The target is a bacterial STAS/SEC14 domain-containing protein.

Target sequence: MFESEYARCEYIEKDNVVFHTWKKEAHYDDYRDPVKASLELLRDHENSVFIVDARNGFEDVPEDVEWGFKWFLPELKKTGCKIWGFILPQVCQIEGEIDLWTKEIEKNFRVIRAESYEDIVKQIGVGV

Starting nanobody, numbered sequentially: EVQLVESGGGLVQAGGSLRLSCVASGITLDGLLMAWYRQPPGNERDWVATIVFDYISYADSVKGRFTVSRDNAKNTLYLQMNSLEPEDTATYYCWDYHNKIWGQGTLVTVSS

Here is the predicted structure of the unmutated complex.
């Protein structure tokens, strides 16, 4: 498990999920360190599902978007992860940011959006 | 005030080529999250490509045929479109993710 001011990252064994929760806006190392911690959990638990709780999500700086597209997504693919879930509020103030990431993520992953962790897990059961 | 102005649209025969321009004012393009979108007649806007620094991502439908580039000295984003097909007929827009601003669009018509 990883915890910082900005994020929490944990593995949920019963669901085979790496769960990444954003707590507040983060950029550069404050952003990348939690993302790297989630990647290590995904490497340790091959074929797990990646779920990001973005209810406190934010717009990324261009440097972190580039880093994510060039490095993180290819590394995530190597872990055997096939499903990326987003937990979003009913009214999403960062819808454009989520759409930006979705266009890139969906090239290699199934993307699921829901309003709760339980709803994503339910959809995974139906879609597996 | 940030403004984006697209140009270079027109009528072209299938198999032809066209280069679109998006000139920015009020902001420097270098390092921005920018995109090209297109809206076919009577349809919703479709994503075409995203650029961030030197990283460029394309929709599958245009990959290998379209190329995005940027000229920082002219503060201009380009879309080079080759091997055009009638399905590429649309109004093309550039998009600034940071400022959430669309251009006015430039119409591309590809005749069979």
């Amino acid at each position: 498990m990883f915890e910082s001011e900005y994020a929490r990252c944990e593995y949920i064994e019963k669901d085979n999920v790496v769960f990444h929760t954003w707590k507040k806006e983060a950029h550069y190392d404050d952003y990348r360190d939690p993302v790297k911690a989630s990647l290590e959990l995904l490497r340790d638990h091959e074929n797990s599902v990646f779920i990001v709780d973005a209810r406190n999500g934010f717009e990324d700086v261009p440097e972190d978007v580039e880093w994510g597209f060039k490095w993180f997504l290819p590394e995530l693919k190597k872990t055997g992860c096939k499903i990326w879930g987003f937990i979003l509020p009913q009214v999403c103030q960062i819808e454009g940011e989520i759409d930006l990431w979705t266009k890139e993520i969906e090239k290699n992953f199934r993307v699921i959006r829901a309003e709760s962790y339980e709803d994503i897990v339910k959809q995974i059961g139906v879609g597996v | 005030e940030v403004q984006l102005v697209e140009s270079g649209g027109g009528l072209v025969q299938a198999g032809g080529s066209l280069r679109l321009s998006c000139v920015a004012s009020g902001i420097t393009l270098d390092g921005l999250l920018m995109a090209w979108y297109r809206q076919p007649p009577g349809n919703e806007r479709d994503w075409v490509a995203t650029i961030v620094f030197d990283y460029i991502s394309y929709a599958d439908s245009v990959k290998g045929r379209f190329t995005v580039s940027r000229d920082n000295a002219k503060n201009t984003l380009y879309l080079q479109m080759n091997s055009l097909e009638p399905e590429d007929t649309a109004t093309y827009y550039c998009w600034d993710y940071h400022n959430k601003i669309w251009g006015q669009g430039t119409l591309v018509t590809v005749s069979s």

All structures and effects described here are computed predictions, not measurements, and real binding may differ.

Binder F53, in CDR2, rests against target P62, E63 and E66. Is the F53I mutant predicted to bind less or more avidly than the parent sequence?

Result: About equally avidly, so F53 stays. Isoleucine covers the same residues, suggesting that this helical patch does not require an aromatic ring.

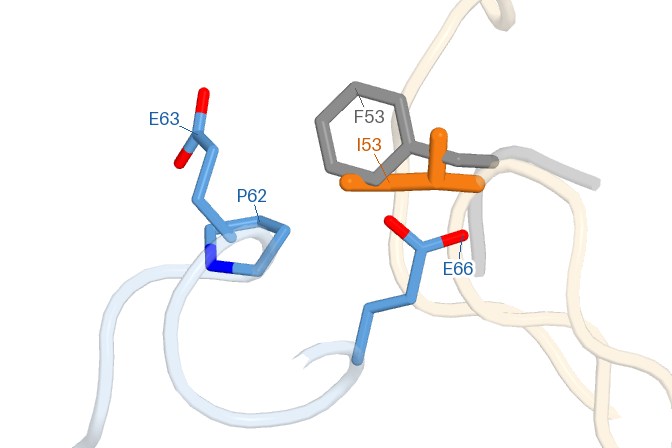
F53I beside target P62, E63 and E66, with the old side chain gray, the new one orange and target residues blue. Each close-up shows one of several predicted models, with close polar atoms joined by dashes; the text counts only contacts that most of the models share.

Binder L33, in CDR1, touches target P62, V65 and L100. Would L33P help or hurt the interaction?

Result: Help, according to the prediction, and L33P enters the parent sequence. Proline gives up target V65, while binder V52 gains V65 and F69. Target E59 trades a salt bridge with binder K100 for a hydrogen bond with binder H98. The compact, rigid ring may let neighboring residues settle closer.

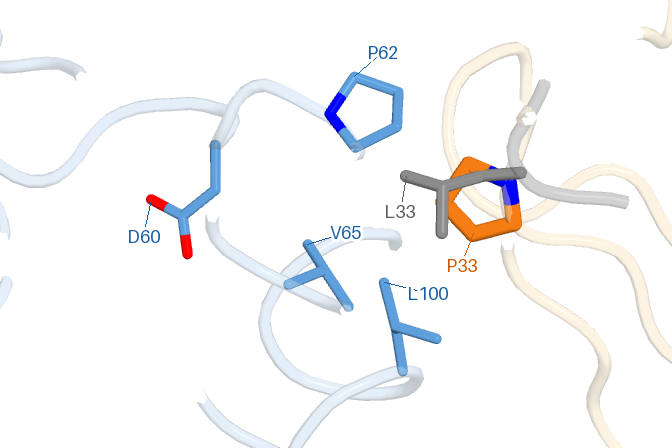
L33P with target P62, V65 and L100.

Binder T50 (CDR2) grazes target F69 and L100, while binder Y97 (CDR3) lies against target D99 and L100. Is T50L+Y97M likely to harm binding?

Result: Yes, harm is predicted, and the pair is dropped. Leucine packs against target F69 and L100, and methionine against E97 and L100, but binder P33 loses target L100 and binder H98 loses target E59. Either mutation could be responsible.

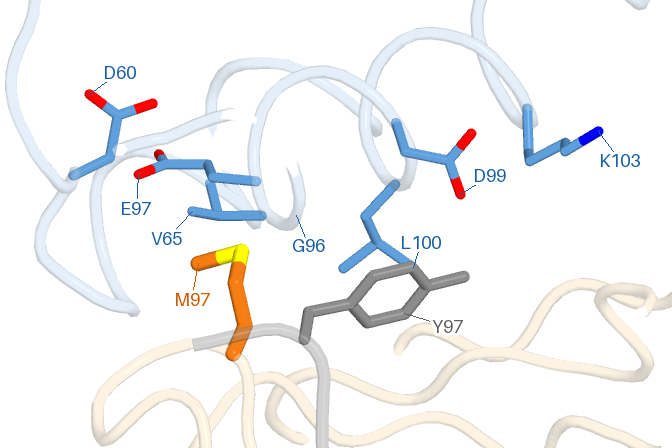
Y97M with target E97, D99 and L100.

Should Y97H, which replaces only that tyrosine over target D99 and L100, be considered a downgrade?

Result: Yes, a predicted downgrade. Histidine keeps target L100 but loses D99, and binder H98 loses a hydrogen bond to target E97. The smaller, more polar ring probably covers this helix less well.

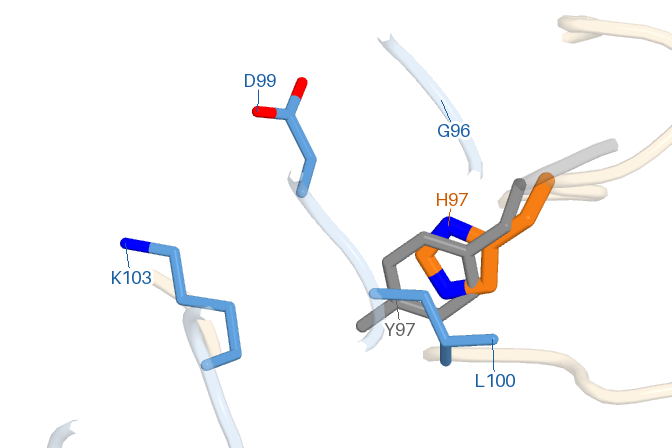
Y97H with target G96, D99, L100 and K103.

Binder Y55, in CDR2, contacts target F69 and K70 and hydrogen-bonds to E104, while binder Y97 covers target D99 and L100. Should Y55L+Y97N go into affinity maturation?

Result: No; it is expected to undermine binding severely. No reliable bound arrangement emerges, so contacts cannot explain the loss, though removing both aromatic rings plausibly costs much packing.

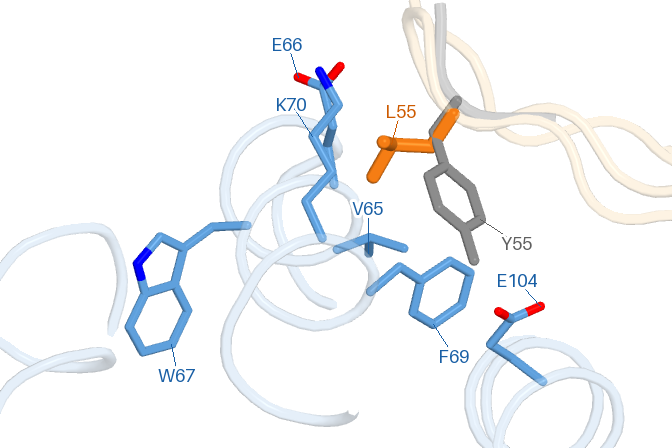
Y55L, overlaid on the parent's pose, with target F69, K70 and E104.

Does Y55I, replacing the tyrosine beside target F69, K70 and E104, make this a weaker binder?

Result: Yes, far weaker in the prediction. Isoleucine touches target E66, F69 and K70 but not E104, and binder Y58 loses its backbone hydrogen bond to target K107. A new salt bridge from binder D54 to target K70 does not compensate. Tyrosine's reach and hydroxyl both appear useful.

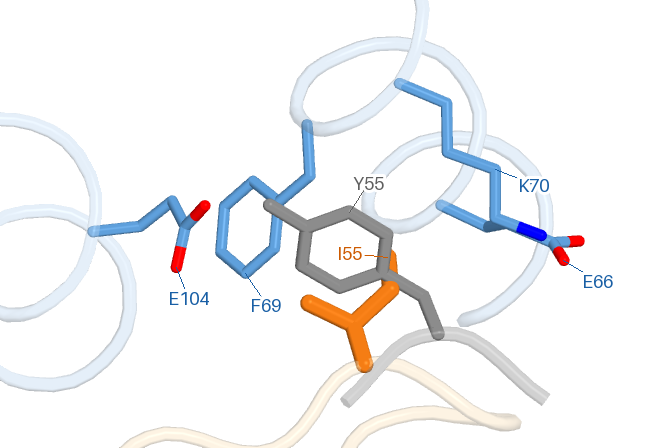
Y55I with target E66, F69, K70 and E104.

Binder S57, in CDR2, hydrogen-bonds to target E104 and K107. Is S57E expected to bind less or more avidly than the parent sequence?

Result: Much less avidly, as modelled. Glutamate forms a salt bridge with target K107 but sits near the negative E104, and binder Y58 loses its backbone bond to target K107. Repulsion and added bulk probably outweigh the new pairing.

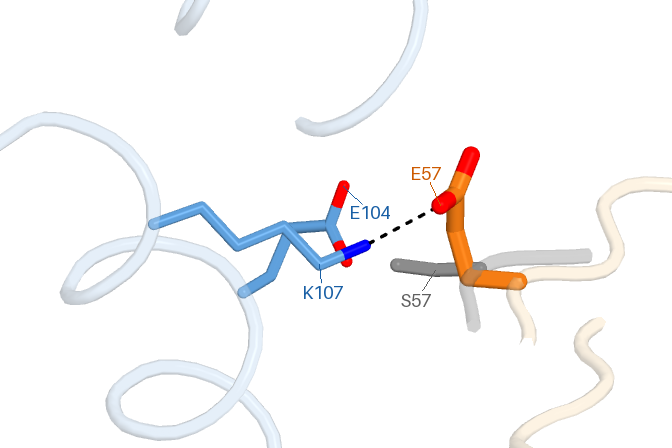
S57E with target E104 and K107.

Binder G31, in CDR1, only brushes target P62. Would G31R help or hurt?

Result: It is predicted to help, and G31R joins L33P in the parent sequence. Arginine lies against target P62 and forms a salt bridge with E63. Some contacts elsewhere come and go, but reaching this acidic residue is the likely benefit.

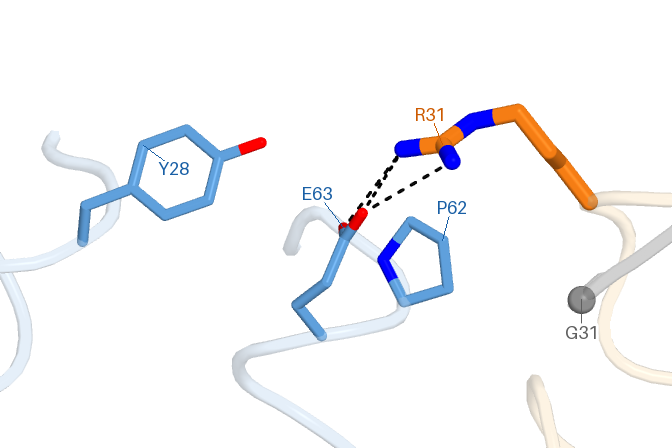
G31R with target Y28, P62 and E63.

Binder K100, in CDR3, now forms a salt bridge with target E95. Is K100R likely to be harmful?

Result: No, it is predicted to be neutral, and lysine stays. Arginine pairs with target E95 and D99 and touches G96. These additions bring no clear gain, perhaps because lysine already supplies the charge that matters.

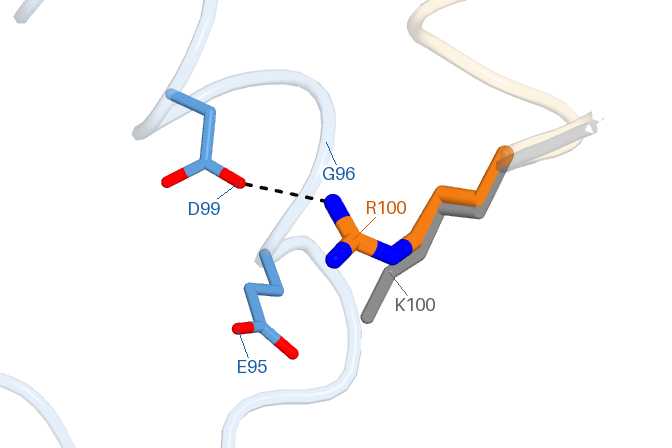
K100R with target E95, G96 and D99.

Binder V52, in CDR2, nestles among target P62, V65 and L100. Is V52W a downgrade from the parent sequence?

Result: Yes, a steep computed downgrade. The mutant cannot be placed on the target with confidence. Tryptophan may simply be too large for the hydrophobic space that valine occupies.

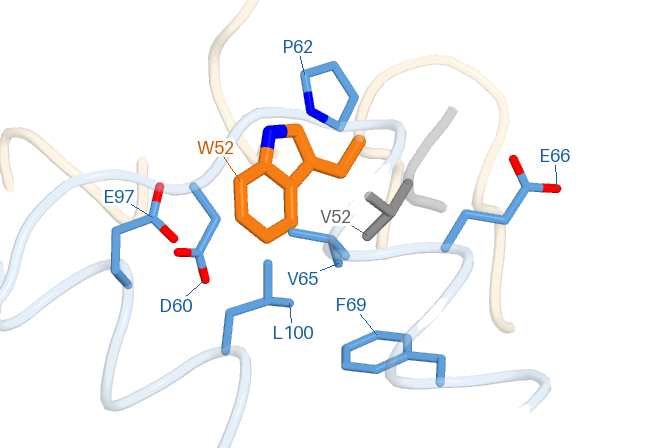
V52W with target P62, V65, F69 and L100.

Binder H98, in CDR3, touches target E59 and hydrogen-bonds to E97. Should H98K be carried into affinity maturation?

Result: Optional; predicted binding seems unaffected, and histidine stays. Lysine gains a salt bridge with target E59 but gives up the bond to E97, plausibly an even trade.

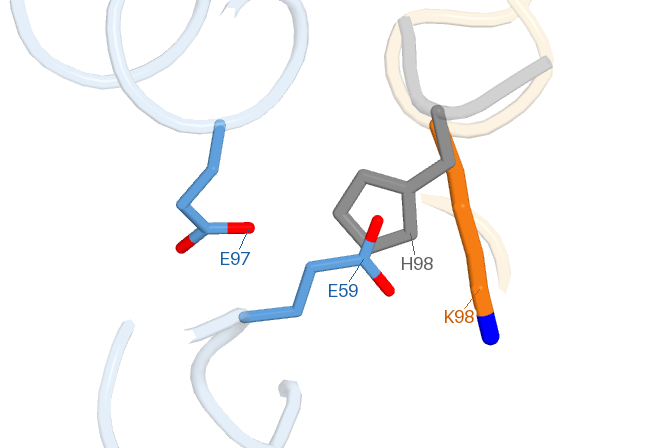
H98K with target E59 and E97.

Binder Y97 still lies against target D99 and L100. With G31R now present, does Y97H weaken the binder?

Result: Yes, it is predicted to be much weaker. Histidine keeps target L100 and hydrogen-bonds to the backbone of G96, but again loses D99. A polar bond seems a poor substitute for tyrosine's broader packing.

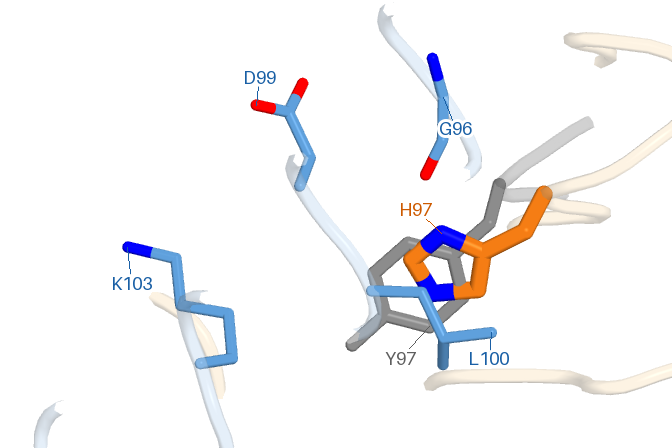
Y97H beside target G96, D99, L100 and K103.

Binder L32, in CDR1, makes no lasting target contact, while binder F53 meets target P62, E63 and E66. Should L32T+F53L bind less or more avidly?

Result: More avidly, by prediction, and both mutations enter the parent sequence. Threonine makes no lasting contact either, and leucine touches the same residues as phenylalanine. The contacts do not explain the gain, and neither mutation can be credited alone.

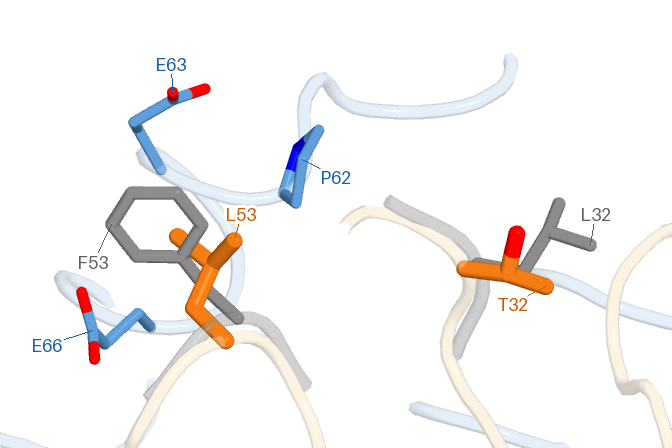
L32T+F53L with target P62, E63 and E66.

Binder R31 rests on target P62 and pairs with E63, while binder T50 skims target L100. Would R31P+T50N help or hurt?

Result: It is expected to hurt. Proline keeps target P62 but loses the salt bridge, and asparagine only grazes target L100 and K103. The missing charge pair is a plausible cause, although T50N may contribute.

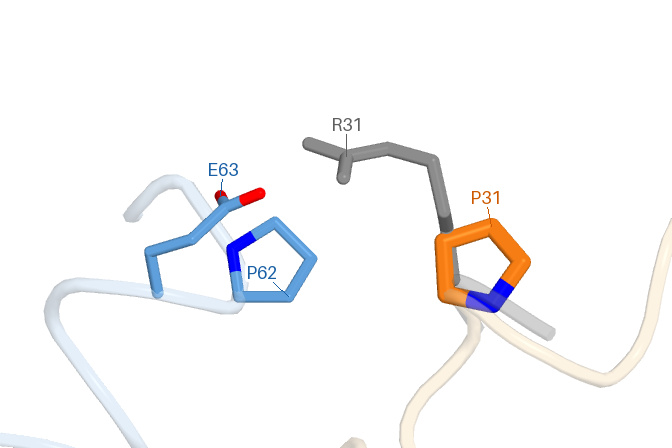
R31P with target P62 and E63.

Binder P33 touches target L100, and binder D54, in CDR2, makes a backbone hydrogen bond to target E66 despite their like charges. Is P33Y+D54P likely to harm binding?

Result: Yes, severe harm is predicted, with no trustworthy model of the complex. Tyrosine might crowd the interface, and proline, lacking a backbone NH, might disrupt the hydrogen bond or the loop. Their effects cannot be separated.

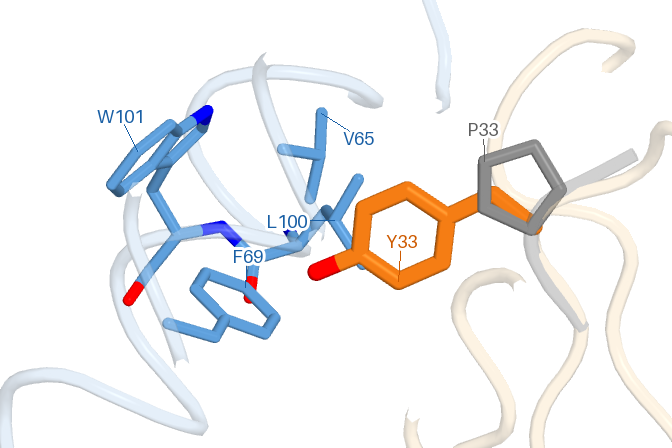
P33Y, overlaid on the parent's pose, with target V65, F69, L100 and W101.

Binder P33 sits against target L100, and binder H98 engages target E59 and E97. Should P33V+H98R count as a downgrade?

Result: Yes, a modelled downgrade. Valine keeps target L100, while arginine touches target E59, bonds to the backbone of D60 and forms a salt bridge with E97. These favorable-looking contacts leave the decline unexplained, though losing proline's rigidity is one possibility.

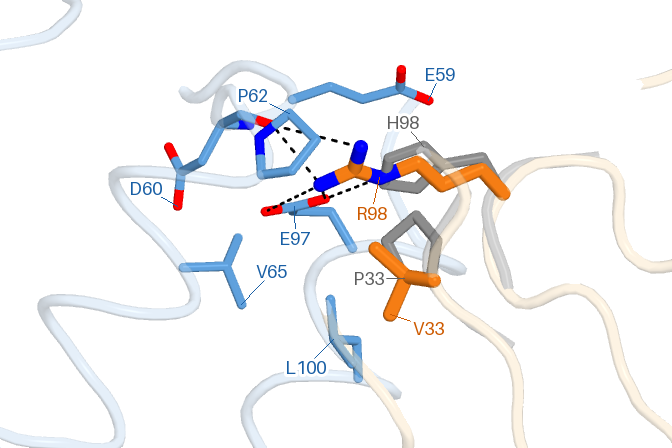
P33V+H98R with target E59, D60, E97 and L100.

Binder T50 makes only glancing contact with target L100. Does T50S belong in affinity maturation?

Result: It is optional; computed binding is about the same, and threonine stays. Serine makes no consistent target contact, suggesting that threonine's methyl group adds little.

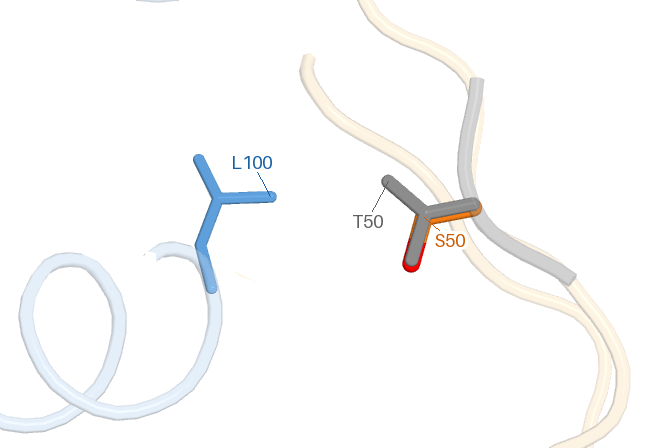
T50S with target L100.

Binder K100 pairs with target E95. Does K100L make the nanobody a weaker binder?

Result: Yes, far weaker by prediction, with no dependable placement on the target. Since arginine is tolerated here and leucine is not, the positive charge is probably what counts.

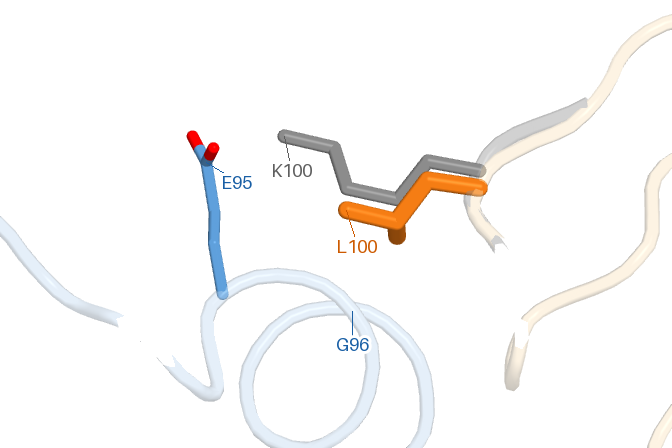
K100L, overlaid on the parent's pose, with target E95 and G96.

The best design overall carries G31R+L32T+L33P+F53L. It has a confidently modelled interface and is predicted to bind far better than the starting nanobody.

Final sequence: EVQLVESGGGLVQAGGSLRLSCVASGITLDRTPMAWYRQPPGNERDWVATIVLDYISYADSVKGRFTVSRDNAKNTLYLQMNSLEPEDTATYYCWDYHNKIWGQGTLVTVSS

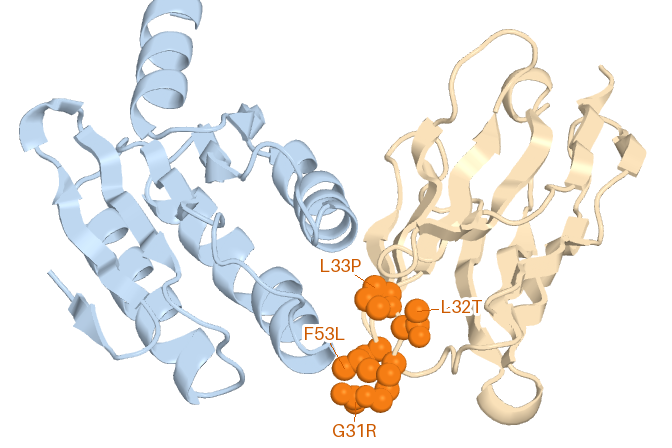
The final complex, with the target pale blue, the binder pale orange and side chains that differ from the start as orange spheres.

What does this target want from a binder? The predictions favor compact nonpolar side chains against its helices: binder P33 on target L100, binder V52 on target P62 and V65, and binder L53 (adopted together with T32) on target P62, E63 and E66. They also favor tyrosines at binder positions 55 and 97, the first spanning target F69, K70 and E104, the second covering target D99 and L100.

Around this packing, they favor positive charges at binder positions 31 and 100, facing target E63 and E95 respectively, and histidine or lysine at binder 98, near target E59. A small, neutral hydrogen-bonding residue suits binder 57, between target E104 and K107. On the binder, they argue against great bulk at 52, an acid at 57, shrinking either tyrosine and removing the charge at 100.